User: Which surface of this DUF4369 domain-containing protein from Sphingobacterium does the minibinder cover?

Target: MKKIATSIFLVLSCLGTVSAQGQRFQLTIKGKQFPAKSKAFVRYIVDRKLTIDSINFGSNDVIYKGEIMEPTQVMLFYSKDGASFWNRKGGPMERLTFYVDPMEPNTQITVQCPFESSLVKGGKLQVAYKQYQDYLNSYEKKLMVQQSKRADLYQ

Starting binder: DDEREEREALRRLLRVILRFLAREARSKGNVEAFRQAREALRELASGSGSSFEAIFERIAEIRERLRQ

A model of the two together, with the target as the first chain:
Amino acid sequence: MKKIATSIFLVLSCLGTVSAQGQRFQLTIKGKQFPAKSKAFVRYIVDRKLTIDSINFGSNDVIYKGEIMEPTQVMLFYSKDGASFWNRKGGPMERLTFYVDPMEPNTQITVQCPFESSLVKGGKLQVAYKQYQDYLNSYEKKLMVQQSKRADLYQ
Amino acid sequence: DDEREEREALRRLLRVILRFLAREARSKGNVEAFRQAREALRELASGSGSSFEAIFERIAEIRERLRQ
Repeated sequence: MKKIATSIFLVLSCLGTVSAQGQRFQLTIKGKQFPAKSKAFVRYIVDRKLTIDSINFGSNDVIYKGEIMEPTQVMLFYSKDGASFWNRKGGPMERLTFYVDPMEPNTQITVQCPFESSLVKGGKLQVAYKQYQDYLNSYEKKLMVQQSKRADLYQ
Repeated sequence: DDEREEREALRRLLRVILRFLAREARSKGNVEAFRQAREALRELASGSGSSFEAIFERIAEIRERLRQ
């Protein structure tokens, strides 16, 4: 009787523990030839802990695997000369901001020039981010067209 | 339906963005940006009738304030 009860107890404890751990996500970074020295740095925050990992670019697609516990912002920084994330004299690095949902953990990035124009294919959270960006860009374009029309009229 | 899923995905996104802005504001000691981000989070959670476009514009204002 006691041996059976102990076994049930252990199984229940294990189930609770597994549900509390971080979930994996993956970035597949695709690009054509990168400078041999170049690096990327992936930056995100999990449970109030900042994570910054380096990625060395090669001749092939690069796969980065990380862990997150909730939908989160991820930044990818590009260092053309391979300088360290923490020790840079040349000013700000080019960066790409995107959003990862652990429920849809796979993100594909096609690197372009400038780096901030890189294409990001992800889950529904990233699709929503694209919609948000498109709204802001369209709103700004409407303002620019109106300003140009007024300038033309005054000339 | 598909429109409901799109609205929920957008709501989840805006929550993530605002949480990150609040964290940045606190880190920089920007009290007003922090207050604005927290207020937008409360409105988003309550479903108080603020349109997504209104929240988009608040986010733009918070980001501009944090650049200064």

Advisor: It covers a tyrosine-rich helical face, including target K124, L125, A128, Y129, Y132 and Y135, and the neighboring strands and loops bearing P71, T72, Q73, Y99 and D101. The binder uses its first and third helices. None of these binders has been made or assayed, so every structure and outcome is computed. Residues numbered 70 and above are the target's; lower ones are the binder's unless stated otherwise.

User: What does R12K do in the first round? R12, in helix 1, forms a salt bridge with target D101.

Advisor: It is predicted to be advantageous and becomes the current lead. Lysine keeps the bridge and also rests against P71 and L125. Its slimmer tip may fit this spot more easily.

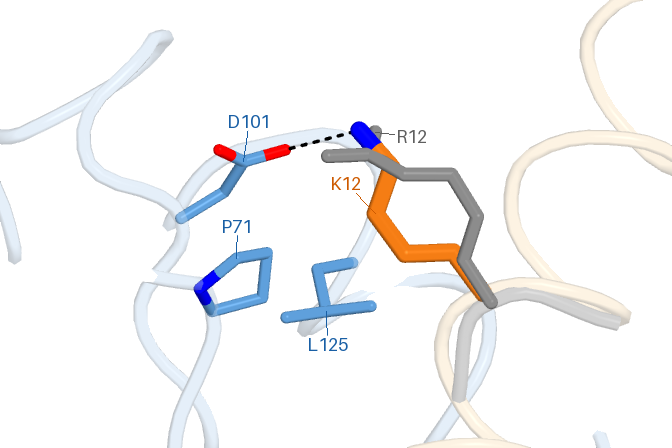
R12K near target P71, D101 and L125, with the old side chain gray, the new one orange and target residues blue. Dashes in these pictures mark polar contacts in a single prediction; the text goes by what most predictions agree on, which may be fewer bonds.

User: Next come L13Q, R19K and E57F. L13 nestles among target Y99, L125, A128, Y129 and Y132, R19 pairs with E70, and E57 hydrogen-bonds to Y135 while touching Y139.

Advisor: The set is predicted to be severely damaging and is dropped. No reliable binding arrangement emerges. A polar amide in the hydrophobic pocket around L13 is a plausible cause, though the other changes may contribute.

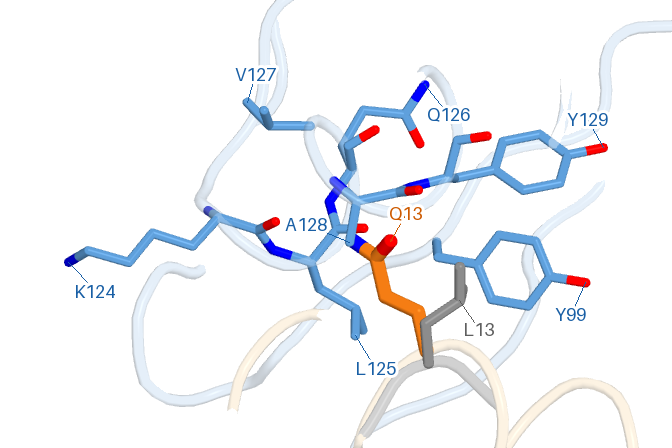
L13Q, laid onto the earlier design's pose, with target Y99, L125, A128 and Y129.

User: And F56Y? F56, in helix 3, lies against target Y132 and Y135.

Advisor: This is predicted to be tolerated, without displacing the lead. Tyrosine meets the same rings, so its hydroxyl apparently adds little. Elsewhere, E5 gains a salt bridge with K124 and E57 loses its packing against Y135.

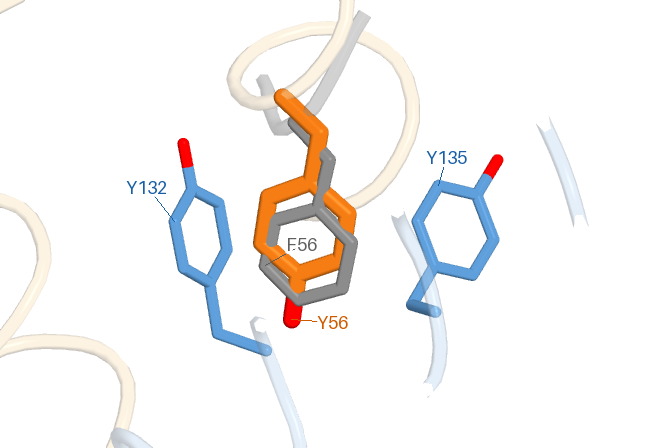
F56Y beside target Y132 and Y135.

User: What about L10M, E53K and E57R? L10 touches target A128, E53 touches Y135, and E57 has its hydrogen bond to Y135 and contact with Y139.

Advisor: Together they are predicted to be advantageous, and all enter the current lead. The partners stay the same, so contacts alone don't explain the gain. Positive side chains may suit the tyrosine rings better than glutamates, but no change can be credited separately.

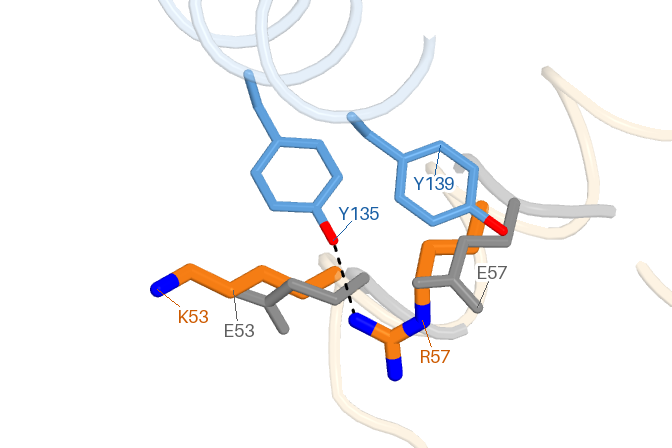
E57R and E53K with target Y135 and Y139.

User: Suppose we take K12R, V16A and F56I. K12 pairs with target D101, V16 touches P71, T72 and Y99, and F56 meets Y132 and Y135.

Advisor: The prediction is that they are tolerated, and the lead stays. R12 keeps the bridge and reaches M103, A16 loses T72, and I56 adds L136. New contacts also form from E61 to Y139, R63 to L136 and E64 to Q147. Gains and losses may cancel.

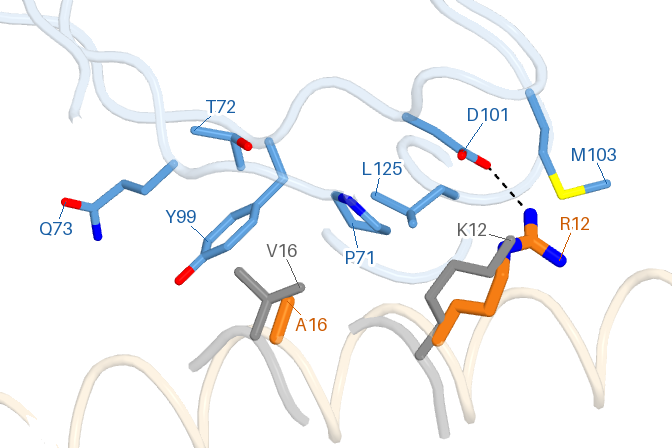
K12R and V16A near target P71, T72, Y99, D101 and M103.

User: How do R57Y, A60I and R63L fare in helix 3? R57 hydrogen-bonds to target Y135 and leans on Y139, A60 touches Y139, and R63 grazes Y132 and L136.

Advisor: They are predicted to be damaging and are set aside. Y57 loses Y135 and only brushes Y139, while L63 just skims Y132. I60 adds L136, which perhaps cannot make up for the arginine contacts.

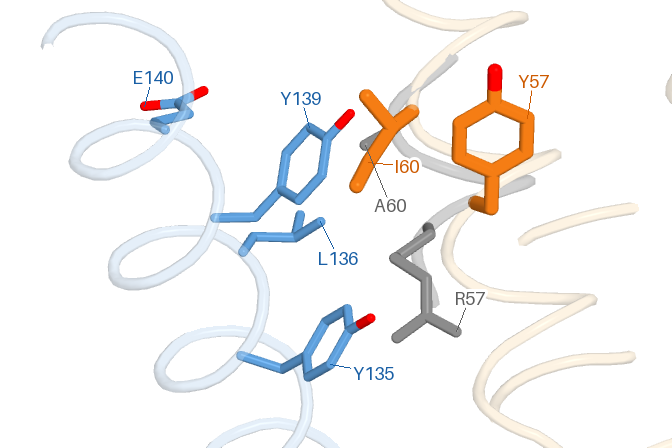
R57Y and A60I with target Y135, L136 and Y139.

User: Now L13F, I17L and R23F, in helix 1. L13 fills its pocket, I17 touches target Y99 and Y132, and R23 grazes target I45.

Advisor: These are predicted to be tolerated, leaving the lead unchanged. F13 keeps all of leucine's partners, suggesting that the pocket can take a larger hydrophobic group. L17 loses Y99, F23 has no lasting contact, and M10 picks up Q131.

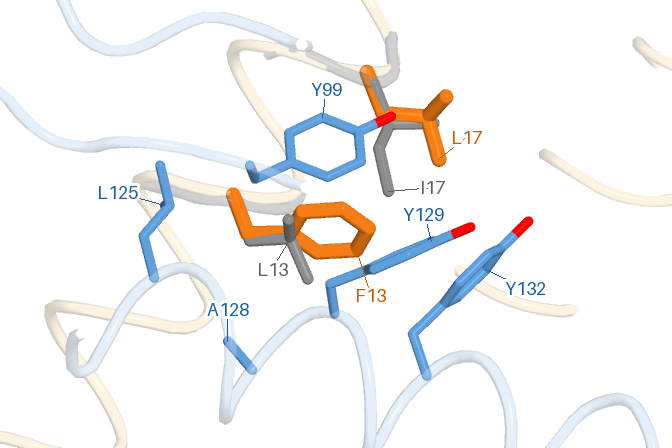
L13F and I17L among target Y99, L125, A128, Y129 and Y132.

User: What of G49P, F56I and E64R? In the lead, G49 and E64 have no stable target contact, while F56 meets Y132 and Y135.

Advisor: This combination is predicted to be advantageous and is carried forward as the current lead. I56 keeps both tyrosines and adds L136; P49 and R64 still make no lasting contact. Proline might steady the start of helix 3, and arginine alters the surface charge. F56I also appeared in a neutral set, so it cannot take sole credit.

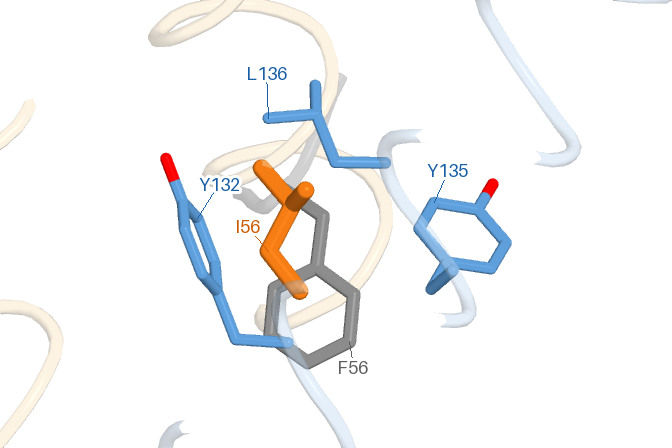
F56I with target Y132, Y135 and L136.

User: What happens with K12L, at the residue paired with target D101?

Advisor: It is predicted to be tolerated, though not adopted. Leucine gives up the salt bridge and settles against P71 and L125. Hydrophobic contact can apparently stand in for the charge pair.

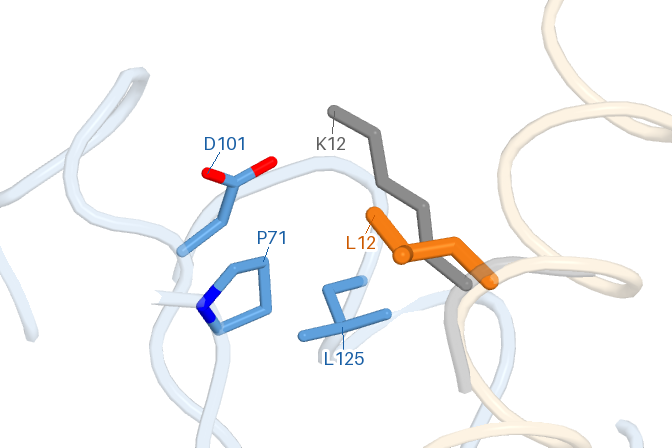
K12L near target P71, D101 and L125.

User: Consider K12R, L13I and I17V. K12 bridges to target D101, L13 occupies the pocket, and I17 touches Y99 and Y132.

Advisor: They are predicted to be strongly damaging, so the lead stands. R12 keeps D101 and touches P71 and L125, and I13 retains leucine's partners. However, V17 loses Y99, V16 loses P71 and T72, and A9 shifts from K124 to L125. Despite new contacts from M10 to Y132 and A60 to E140, the β-branched replacements may seat helix 1 less well.

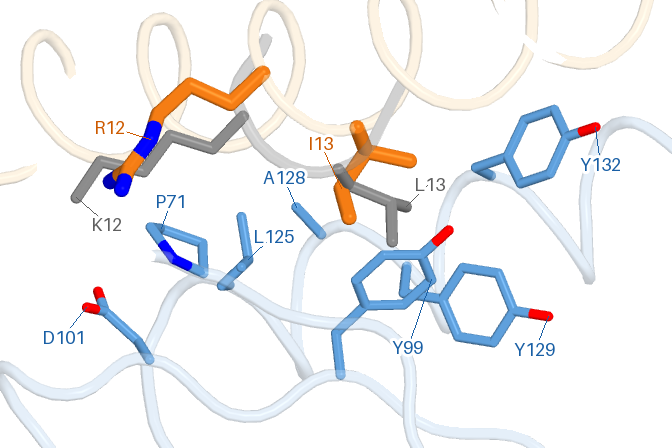
L13I and K12R with target P71, Y99, D101, L125 and Y132.

User: And E5D, R15M and F20W? E5 forms a salt bridge with target K124, R15 brushes E70, and F20 rests on Q73.

Advisor: The round is predicted to be tolerated, with no new lead. The shorter D5 touches K124 without the bridge, M15 has no stable contact, and R19 loses its pairing with E70. W20 extends to target I45, K12 meets P71 and R63 meets L136, possibly offsetting those losses.

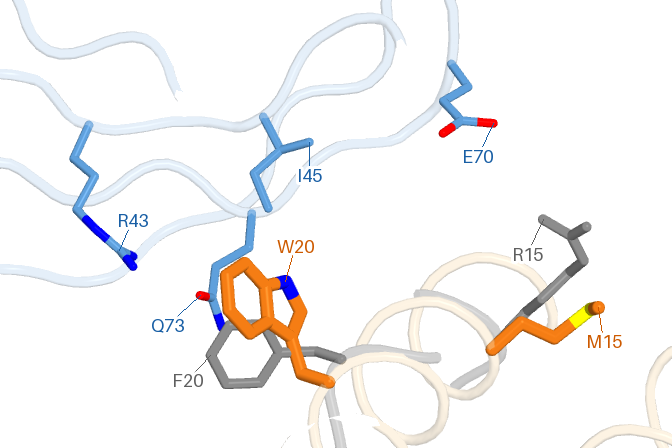
F20W and R15M near target R43, I45, E70 and Q73.

User: How about E5H, K53L and R63A? E5 pairs with target K124, K53 lies along Y135, and R63 skims Y132, L136 and E140.

Advisor: These are predicted to be heavily damaging and are not kept. H5 and L53 still touch their partners, but the bridge to K124 and the contacts of position 63 vanish. I56 also loses L136, and R57 its packing against Y135. Since E5D gave up that bridge in a tolerated set, a loosened helix 3 seems the likelier cause.

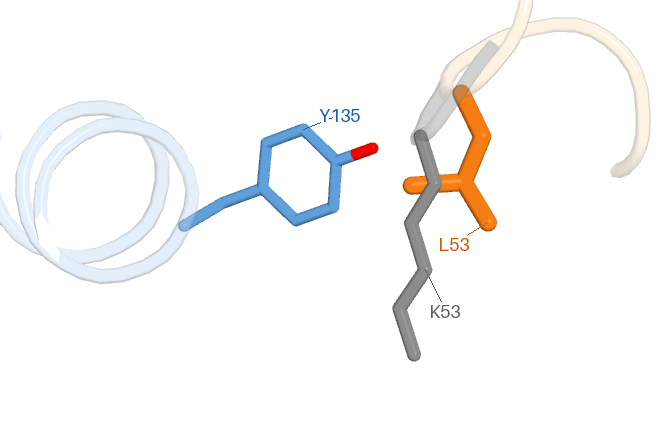
K53L beside target Y135.

User: Then A9E, V16F and F20N? A9 touches target K124, V16 meets P71, T72 and Y99, and F20 rests on Q73.

Advisor: They are predicted to be tolerated overall, and the lead holds. E9 keeps K124 and hydrogen-bonds to the L125 backbone, but sits near the like-charged D101. F16 lies against E70 and P71, while N20 only grazes Y99. M10 gains Y132 and K12 gains L125, which may compensate.

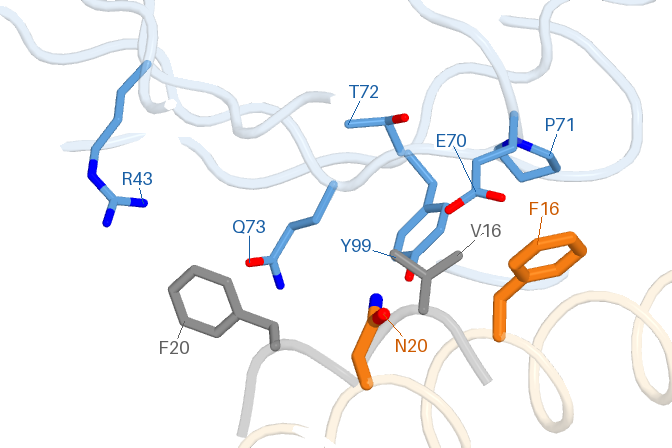
V16F and F20N near target E70, P71, T72, Q73 and Y99.

User: What follows from E8A, K12R and V16A? E8 has no stable target contact, K12 pairs with D101, and V16 touches P71, T72 and Y99.

Advisor: The predicted effect is damaging, so they are discarded. A8 remains off the target, R12 keeps D101 and adds M103, and A16 loses T72. K12R and V16A earlier came with F56I, which may have masked their cost; the lead now already has I56. E8A could also matter.

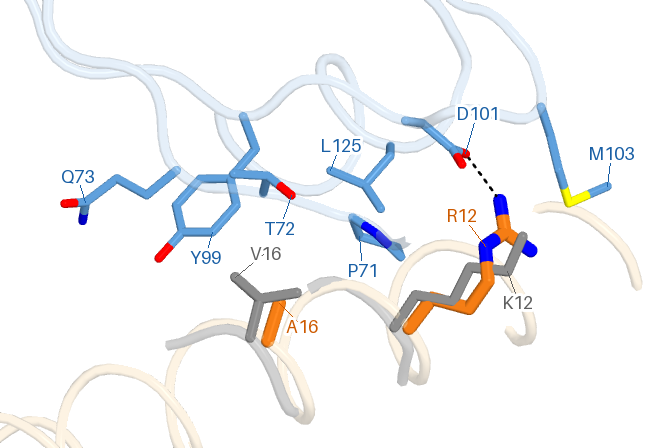
V16A and K12R with target P71, T72, Y99, D101 and M103.

User: And K53R alone, where lysine lies along target Y135?

Advisor: The swap is predicted to be tolerated and is not taken up. Arginine keeps Y135, and K12 picks up P71. Either long, positive side chain seems to suit this ring.

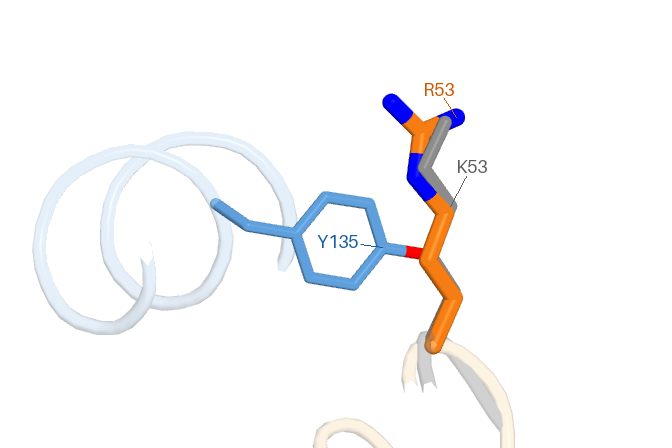
K53R beside target Y135.

User: What about E5K, F20W and R57K? E5 pairs with target K124, F20 touches Q73, and R57 engages Y135 and Y139.

Advisor: Predictions have this set as tolerated, so the lead remains. K5 touches K124 without a bridge, and K57 keeps only Y139. W20 again adds target I45, and K12 meets P71. Neither the bridge nor the hydrogen bond to Y135 appears indispensable in this combination.

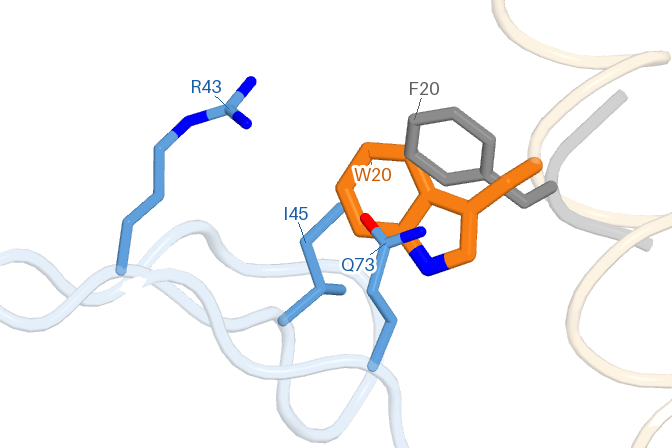
F20W near target R43, I45 and Q73.

User: Take M10R, L13G and I59F. M10 touches target A128, L13 sits in the pocket, and I59 meets Y132.

Advisor: This trio is predicted to be severely damaging and is rejected. The binder has no dependable placement on the target. Glycine would empty the pocket and could weaken helix 1, although the charge at 10 or the bulk at 59 may share the blame.

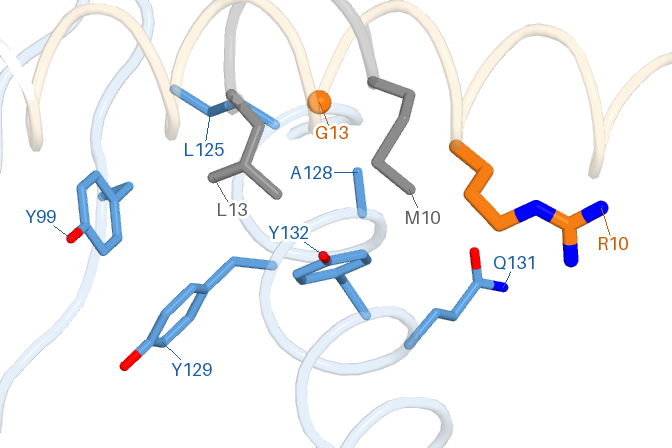
L13G and M10R with target Y99, L125, A128, Y129, Q131 and Y132.

User: What does A9V do, given that A9 touches target K124?

Advisor: It is predicted to be tolerated, without replacing the lead. Valine adds L125, and K12 meets P71 and L125. There seems to be room here, but little reward for filling it.

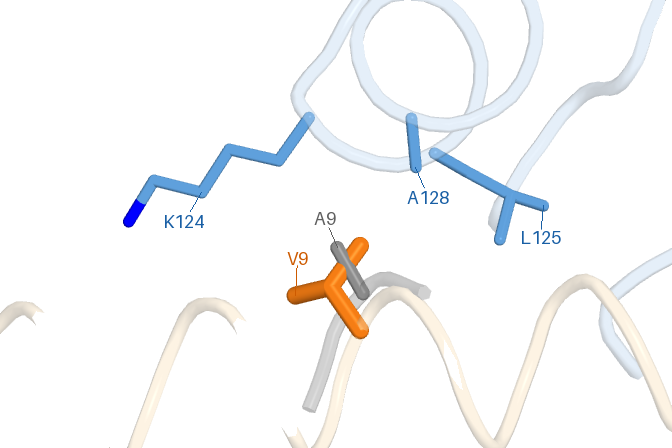
A9V near target K124, L125 and A128.

User: And I56M? I56 contacts target Y132, Y135 and L136.

Advisor: This too is predicted to be tolerated, and I56 stays. Methionine keeps both tyrosines but loses L136, while A60 loses Y139. Covering the tyrosines may be this position's main job.

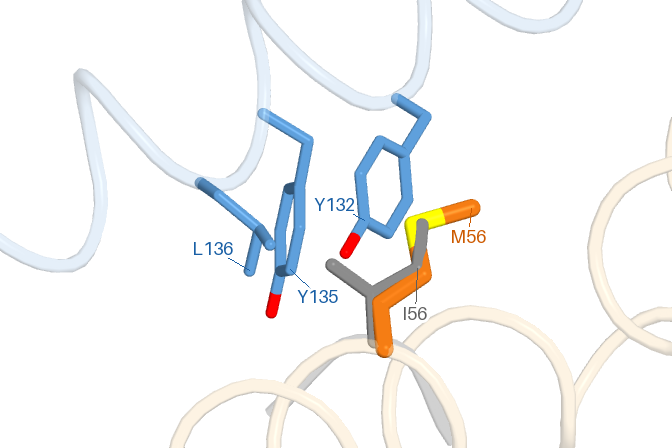
I56M with target Y132, Y135 and L136.

User: Which design comes out best overall?

Advisor: The lead from round eight, carrying L10M, R12K, G49P, E53K, F56I, E57R and E64R. It is predicted to be far better than the start, with a confidently modelled interface.

Final binder: DDEREEREAMRKLLRVILRFLAREARSKGNVEAFRQAREALRELASGSPSSFKAIIRRIAEIRRRLRQ

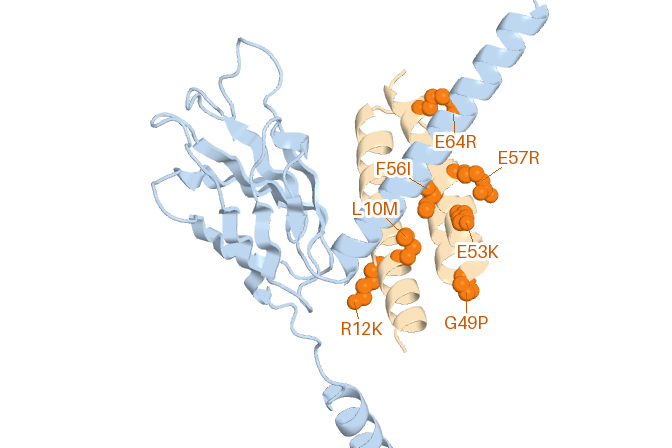
The final complex, with the target pale blue, the binder pale orange and side chains that differ from the start as orange spheres.

User: So what does this target want from a binder?

Advisor: The predictions favor a hydrophobic center on helix 1: leucine, or perhaps phenylalanine, at 13 in the pocket of target Y99, L125, A128, Y129 and Y132. It is supported by methionine at 10, leucine at 14, valine at 16 and isoleucine at 17. Position 12 does well with lysine facing D101 or leucine against P71 and L125. Positions 5, 9 and 20 appear more forgiving.

On helix 3, they favor a hydrophobic or aromatic residue at 56 across target Y132 and Y135, isoleucine at 59, and long positive side chains at 53 and 57 along Y135 and Y139. P49 and R64 belong to a favorable set despite making no steady contact.

They argue against glutamine or glycine at 13, combining I13 with V17, and replacing R63 together with K53 or R57 by uncharged residues. Each warning comes from grouped changes, so the blame for any single residue remains an inference.